Client: Which surface does this minibinder cover? The target is a diguanylate cyclase from Exilibacterium tricleocarpae, possibly just one domain of it.

Target: MNQESIANTMKTPSASAALSNRRGFILLSQHAFGLCKRHKDQASMIYLNLEDRKTAAAFAQLLGGNFRASDVVGQLAENEFAVFLSHADQVSADISLRRFANLVADYNESSGGQSPLTYRADIERVDFNHHQSIDDLLRRPAL

Starting binder: SGEFELALRRPFNNDGLVYLLMMFERELSPNRYRVTVSAAPIMTTRELRRLGDRRRLRRIMRRAVRRIARALRRQ

In silico complex, binder last:
């Protein structure tokens, strides 16, 4: 099995910016989760929902370019995205989203003729006493 | 608390319309909060050029912010 074949298995086939698909996101973020838990480090999950599915490719590309190599970014469905942030408390996650919102503003201003990107994001701090795995985070209880 | 706080407000032009990009934040619980990024048209670029008064533009923008914040509270 070559490197290209493995990489394609872990990525969303339709996106030009290669985010992980759901399975790849879970595998990569579970590894990061385990490291954060072992080292008693802080971690946060960001859940993003895009309003207009037609803008999904552009949104995915902006997400893929805006986070650190140690962060795990995935497209879980057509308009559903997630980011697992290692070494990040709630304040750090908020700063990252504010920076990302400014990138979205820049994109929207320059994209002419395309629908503007709009989205909702939820930030959840990982609580290692409550969360045992990434699956627990993705199966979030209703508020 | 469920109160919205405006964290970002940026006007931009797109395809003959002037939009207002807004970022609202709301605490859902001690460990979770919600960020909503919304963009709404507020006038045409032609209408913006006809405005000669920055005070009127600011008033239009404030009204748009209030309208959108109210809509978000109902979600």
């Amino acid at each position: 099995m070559n490197q290209e074949s493995i990489a394609n298995t872990m990525k969303t086939p339709s996106a030009s910016a290669a985010l992980s698909n759901r399975r790849g996101f879970i595998l990569l973020s579970q590894h990061a989760f385990g490291l954060c838990k072992r080292h008693k480090d802080q971690a946060s999950m960001i859940y993003l929902n895009l309003e207009d599915r037609k803008t999904a490719a552009a949104f995915a590309q902006l997400l893929g370019g805006n986070f650190r190599a140690s962060d795990v970014v995935g497209q879980l469905a057509e308009n559903e995205f997630a980011v697992f942030l290692s070494h990040a408390d709630q304040v750090s996650a908020d700063i990252s989203l504010r920076r990302f919102a400014n990138l979205v503003a820049d994109y929207n201003e320059s994209s002419g003729g395309q629908s503007p990107l709009t989205y909702r994001a939820d930030i959840e701090r990982v609580d290692f006493n409550h969360h045992q795995s990434i699956d627990d985070l993705l199966r979030r209880p209703a508020l | 608390s469920g109160e919205f706080e405006l964290a970002l407000r940026r006007p931009f032009n797109n395809d003959g319309l002037v939009y207002l990009l807004m970022m609202f934040e709301r605490e859902l619980s001690p460990n979770r909060y919600r960020v909503t990024v919304s963009a709404a048209p507020i006038m045409t670029t032609r209408e913006l050029r006809r405005l000669g008064d920055r005070r009127r533009l600011r008033r239009i923008m404030r009204r748009a912010v209030r309208r959108i914040a109210r809509a978000l509270r109902r979600q």

Consultant: The binder's three-stranded sheet lies over the target helix running from Q90 to S111 and pairs with the neighbouring target strand, Y119 to R125. Residues numbered 90 or higher are always the target's, and swaps are always in the binder. All structures are computed, and each effect comes from a prediction model's assessment of the interface, not from measurement. Each variant is compared with the parent sequence, the best design up to that point.

Client: What happens with R10M and F12W?

Consultant: The variant ranks far worse, with no reliable placement on the target. In the binder's first strand, R10 hydrogen-bonds to N102, rests on A105 and forms a salt bridge with D106, while F12 lies against N108, E109 and P116. Methionine lacks arginine's polar tip and tryptophan needs more room, so either could be responsible.

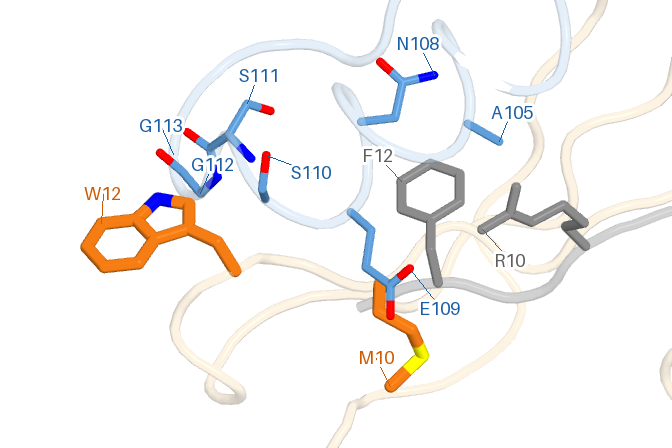
R10M and F12W overlaid on the parent's pose near A105, N108 and E109, with old side chains gray, new ones orange and target residues blue. These views use one predicted model apiece and draw its polar contacts as dashes; the text goes by what most predictions agree on, which may be fewer bonds.

Client: And M23D?

Consultant: Computed binding goes down sharply. M23, in the second strand, covers the target's L97 and R98. Aspartate gains a salt bridge with R98 but leaves L97, and the binder's L8 and R10 lose contacts around N102. The charge pair apparently cannot replace hydrophobic cover.

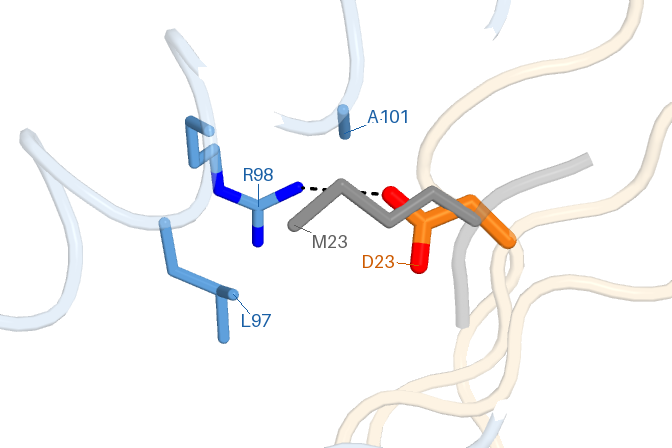
M23D with target L97, R98 and A101.

Client: How does S38V fare?

Consultant: It ranks much worse. Serine and valine alike only graze T118 from the third strand, so local contacts don't explain the drop. Farther away, the binder's L8 leaves N102, and R10 loses its hydrogen bond to that residue's backbone.

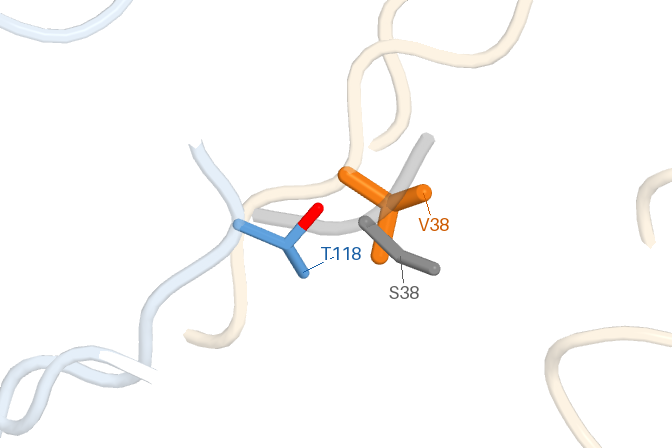
S38V beside target T118.

Client: What about Y19H with R34G?

Consultant: The pair is predicted to destabilize the complex greatly, leaving the binder's position uncertain. Y19, in the second strand, leans on P116. R34, in the third, forms a salt bridge with D122 but sits near the like-charged R120. Histidine offers a smaller ring and glycine tends to loosen strands; their effects cannot be separated.

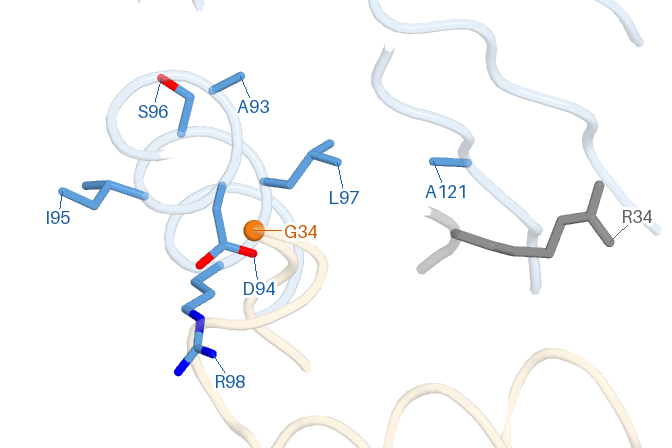
R34G overlaid on the parent's pose, with target D94, L97 and A121.

Client: L21T together with R32D?

Consultant: Computed binding falls steeply, and no dependable arrangement emerges. L21, in the second strand, touches A105. R32, in the third, pairs with D122 and lies along E124 and L143. Threonine shortens a hydrophobic contact, and aspartate would bring negative charge toward acidic neighbours. Either might hurt.

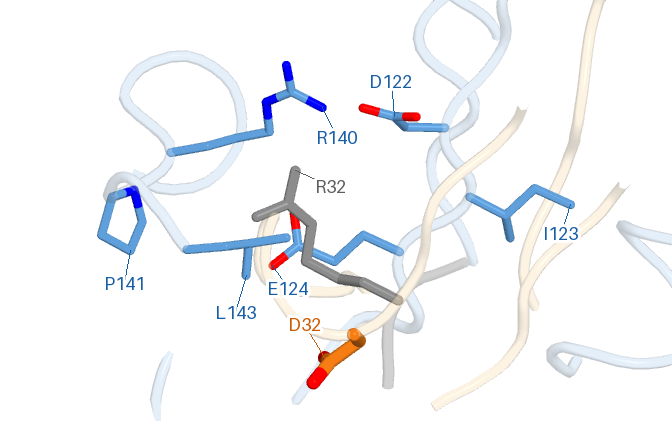
R32D overlaid on the parent's pose, with target D122, E124 and L143.

Client: What do D15M and R34H do?

Consultant: They rank far below the parent sequence, without a trustworthy docking. D15 sits in a binder loop against G113, where methionine would put a greasy chain in a probably exposed spot. Histidine at 34 is unlikely to keep the salt bridge with D122. Neither is tested alone.

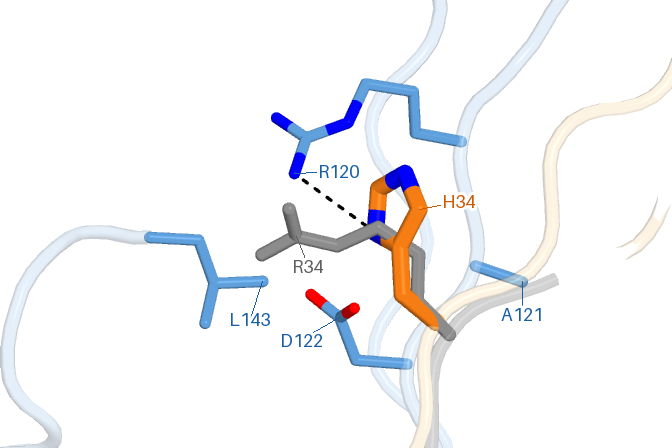
R34H with target R120, A121 and D122.

Client: And R10G?

Consultant: This single swap is predicted to destabilize the complex severely, and the binder has no clear placement. Glycine removes the side chain that reaches N102, A105 and D106. That suggests R10 anchors the sheet to the helix, though added backbone flexibility may contribute.

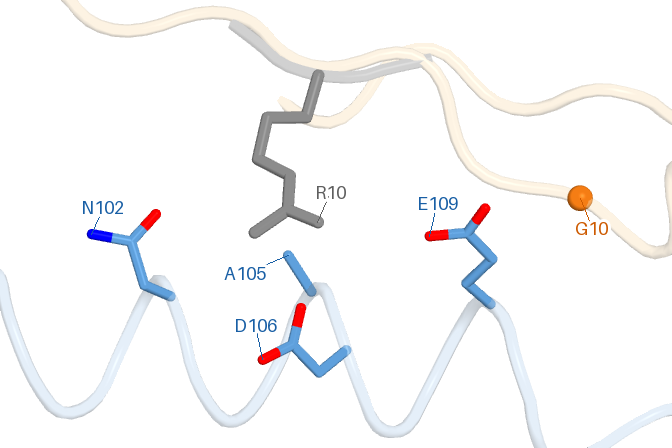
R10G overlaid on the parent's pose, with target N102, A105 and D106.

Client: What does Q75M do?

Consultant: Computed binding is essentially unchanged, and the parent sequence stays. Neither glutamine nor methionine at the binder's C-terminus keeps a consistent contact with the target here.

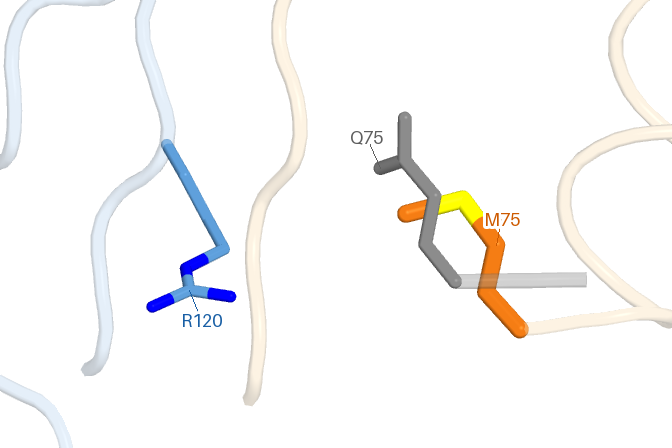
Q75M with target R120.

Client: How about R10M with L21I?

Consultant: That variant ranks far worse. M10 has no lasting target contact, I21 touches N102 where leucine touched A105, and the binder shifts. Its E5 gains a salt bridge with R98, L17 meets E109 and Y19 meets A105, but L8 leaves A101 and N102, and F12 leaves N108. Losing the arginine plausibly lets the sheet slip, although isoleucine may share the blame.

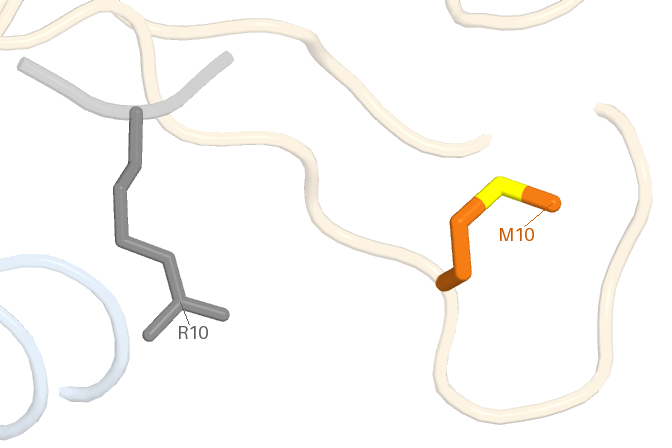
R10M, with the old binder overlaid on the new pose.

Client: R32Y and Y33K?

Consultant: Computed binding drops a long way, with no convincing fit. Tyrosine at 32 cannot form the salt bridge with D122. Lysine at 33 replaces a third-strand ring that nestles among Q90, D94 and I123. Both changes could matter.

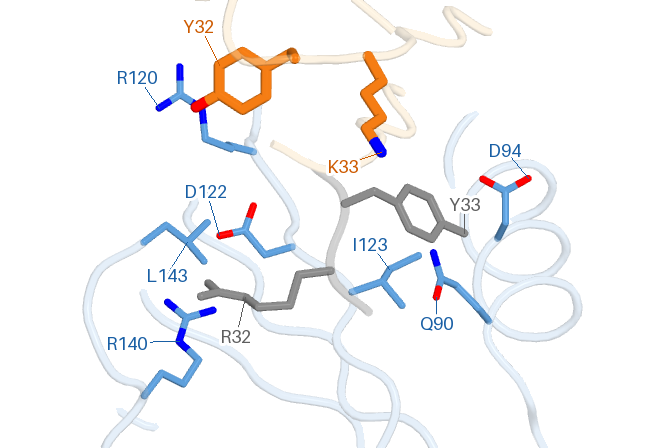
R32Y and Y33K overlaid on the parent's pose, with target Q90, D94, D122 and I123.

Client: What comes of N13P with R34E?

Consultant: A large predicted destabilization, with the binding mode unresolved. N13 only skims N108 and E109, but proline removes a backbone hydrogen-bond donor from the first strand and may distort it. Glutamate at 34 could attract R120 yet repel D122. The cause remains ambiguous.

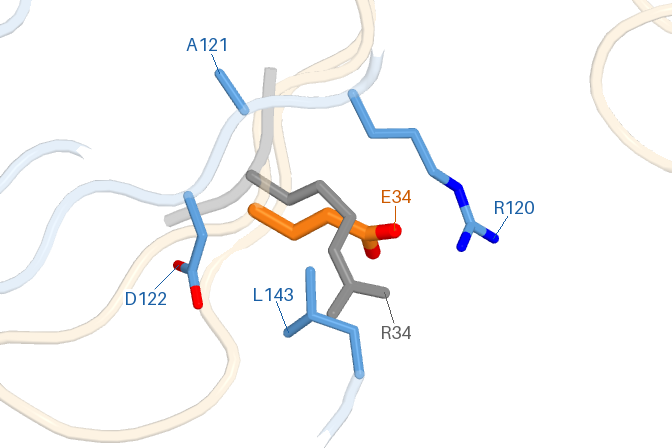
R34E with target R120, A121 and D122.

Client: And Y33K alone?

Consultant: It also ranks far worse and cannot be placed reliably, so this swap is damaging even without R32Y. Lysine might pair with D94, but its thin, flexible chain probably cannot fill the ring's space between the target's helix and strand.

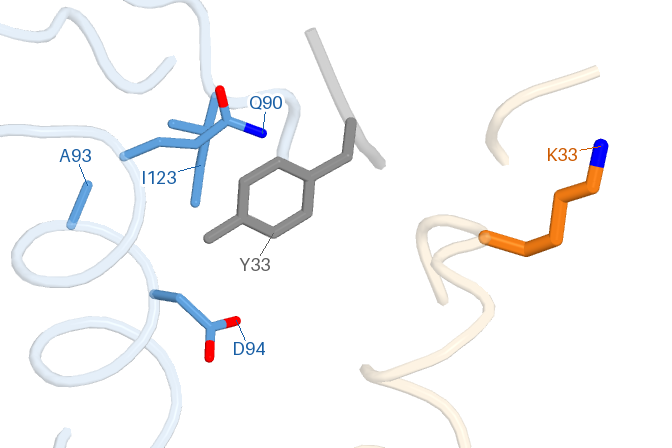
Y33K overlaid on the parent's pose, with target Q90, D94 and I123.

Client: What about N31D with R34Q?

Consultant: Computed binding goes up, and this variant becomes the parent sequence. In the loop before the third strand, D31 keeps asparagine's backbone hydrogen bond with R125 and adds side-chain contact and a salt bridge to it, despite the acidic D127 nearby. Q34 gives up the salt bridge with D122 and just brushes A121 and D122, but no longer sets a positive charge beside R120. Either swap could supply the gain. Arginine at 34 is evidently dispensable in this combination.

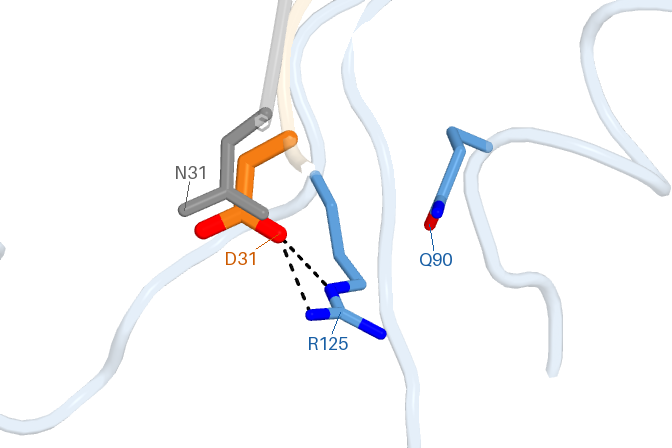
N31D with target Q90 and R125.

Client: From there, what does D15P do?

Consultant: It ranks much worse, and the docking becomes uncertain. The modest contact between D15 and G113 hardly explains that. Proline may force the binder's loop into an unsuitable shape.

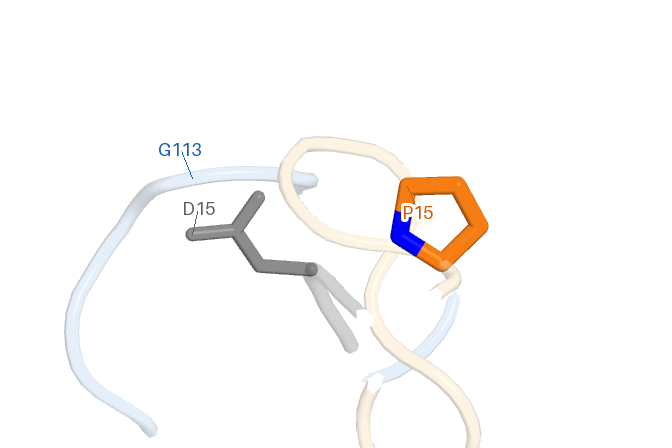
D15P overlaid on the parent's pose beside target G113.

Client: And F12R?

Consultant: The swap is predicted to destabilize the complex heavily, leaving no credible pose. Arginine could in principle pair with E109, but the shelf formed by N108, E109 and P116 seems to suit phenylalanine's flat, nonpolar ring.

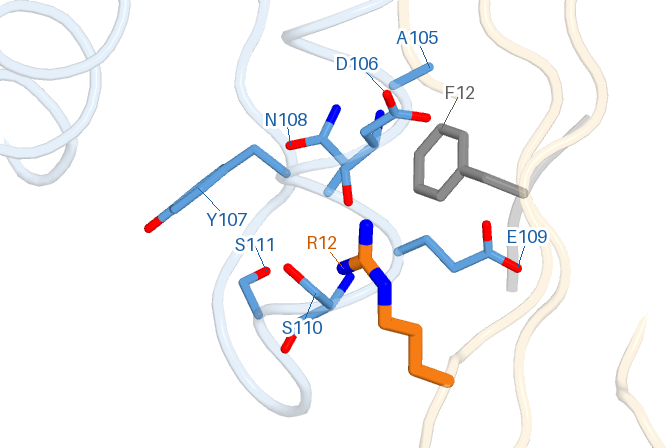
F12R overlaid on the parent's pose, with target A105, N108 and E109.

Client: How does R10N compare?

Consultant: Computed binding plunges, and the binder finds no settled position. Asparagine can hydrogen-bond, but it is short and uncharged. Together with the glycine and methionine variants, this suggests that spanning N102 to D106 takes both reach and a positive tip.

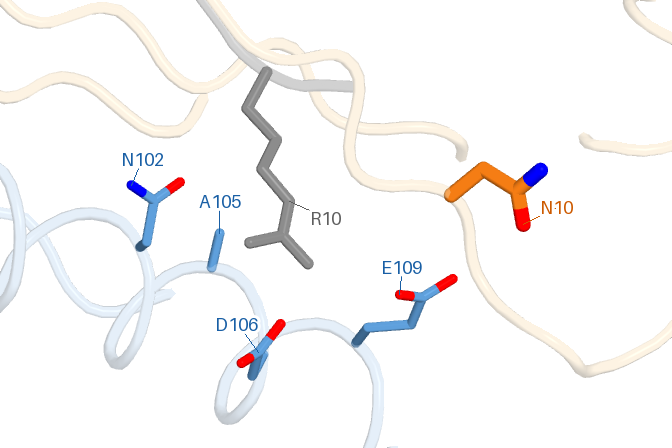
R10N overlaid on the parent's pose, with target N102, A105 and D106.

Client: What happens with T36V?

Consultant: It ranks better and is carried forward as the parent sequence. Both residues rest against R120 from the third strand. Valine swaps a hydroxyl for a methyl, which may suit the aliphatic stem of R120 and favor the strand's shape. The binder's Q75 also gains a hydrogen bond to R120, while L8 loses touch with A101.

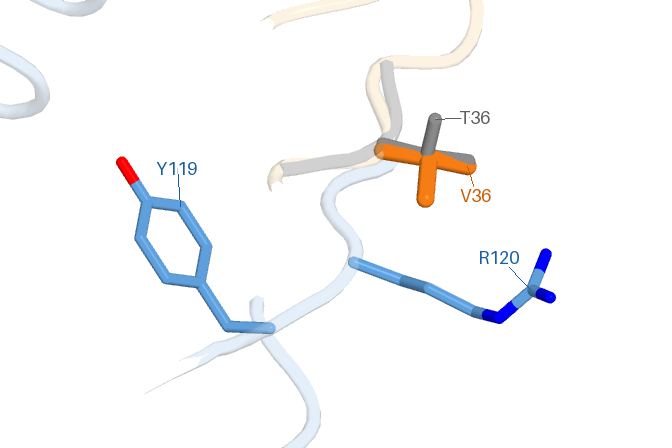
T36V with target Y119 and R120.

Client: And Y33R?

Consultant: Computed binding goes down substantially. Arginine keeps the Q90 contact and the backbone pairing with I123, and gains a salt bridge with D94. However, it loses tyrosine's packing against I123 and hydrogen bond to the D94 backbone, and the binder's V35 trades its I123 contact for A121. As with lysine, charge seems a poor substitute for the ring.

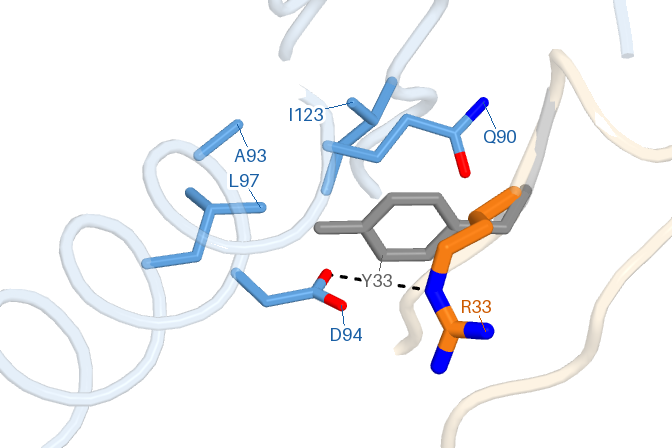
Y33R with target Q90, D94 and I123.

Client: What about A7V with E25D?

Consultant: The pair ranks far worse, with no dependable placement. A7, in the first strand, hydrogen-bonds to R98 through its backbone, and valine might crowd that approach. Aspartate at 25 shortens a second-strand side chain while keeping its negative charge, which sits near D94. These contacts don't single out a cause.

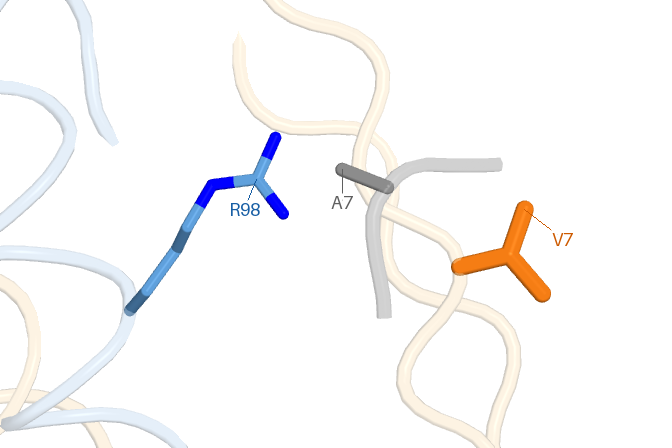
A7V overlaid on the parent's pose beside target R98.

Client: Which design is best overall?

Consultant: The one carrying N31D, R34Q and T36V. It ranks far better than the start and has a confidently predicted interface, in which Q34 hydrogen-bonds to D122.

Final binder: SGEFELALRRPFNNDGLVYLLMMFERELSPDRYQVVVSAAPIMTTRELRRLGDRRRLRRIMRRAVRRIARALRRQ

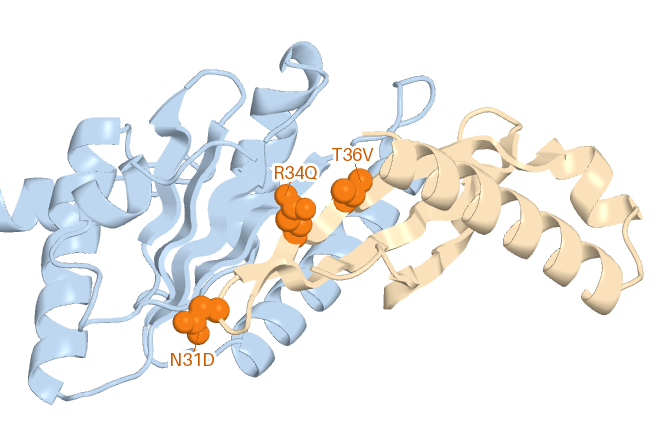
The whole final complex, with the target pale blue, the binder pale orange and side chains that differ from the start as orange spheres.

Client: So what does this target want from a binder?

Consultant: The predictions favor a sheet whose residues 31, 33, 35 and 37 pair through their backbones with the target's R125, I123, A121 and Y119. Along the helix, they favor arginine at binder position 10 for N102 and D106, phenylalanine at 12 against N108, E109 and P116, hydrophobic methionine at 23 over L97, and tyrosine at 33 between Q90 and I123. Beside the target strand, they favor valine at 36 against R120 and, as a pair, aspartate at 31 facing R125 with neutral glutamine at 34.

They disfavor shortening or neutralizing R10, proline at 15 and, for unclear reasons, valine at 38. They also disfavor replacing the packed side chains at 12, 23 and 33 with charged ones: even where a new salt bridge forms, computed binding goes down.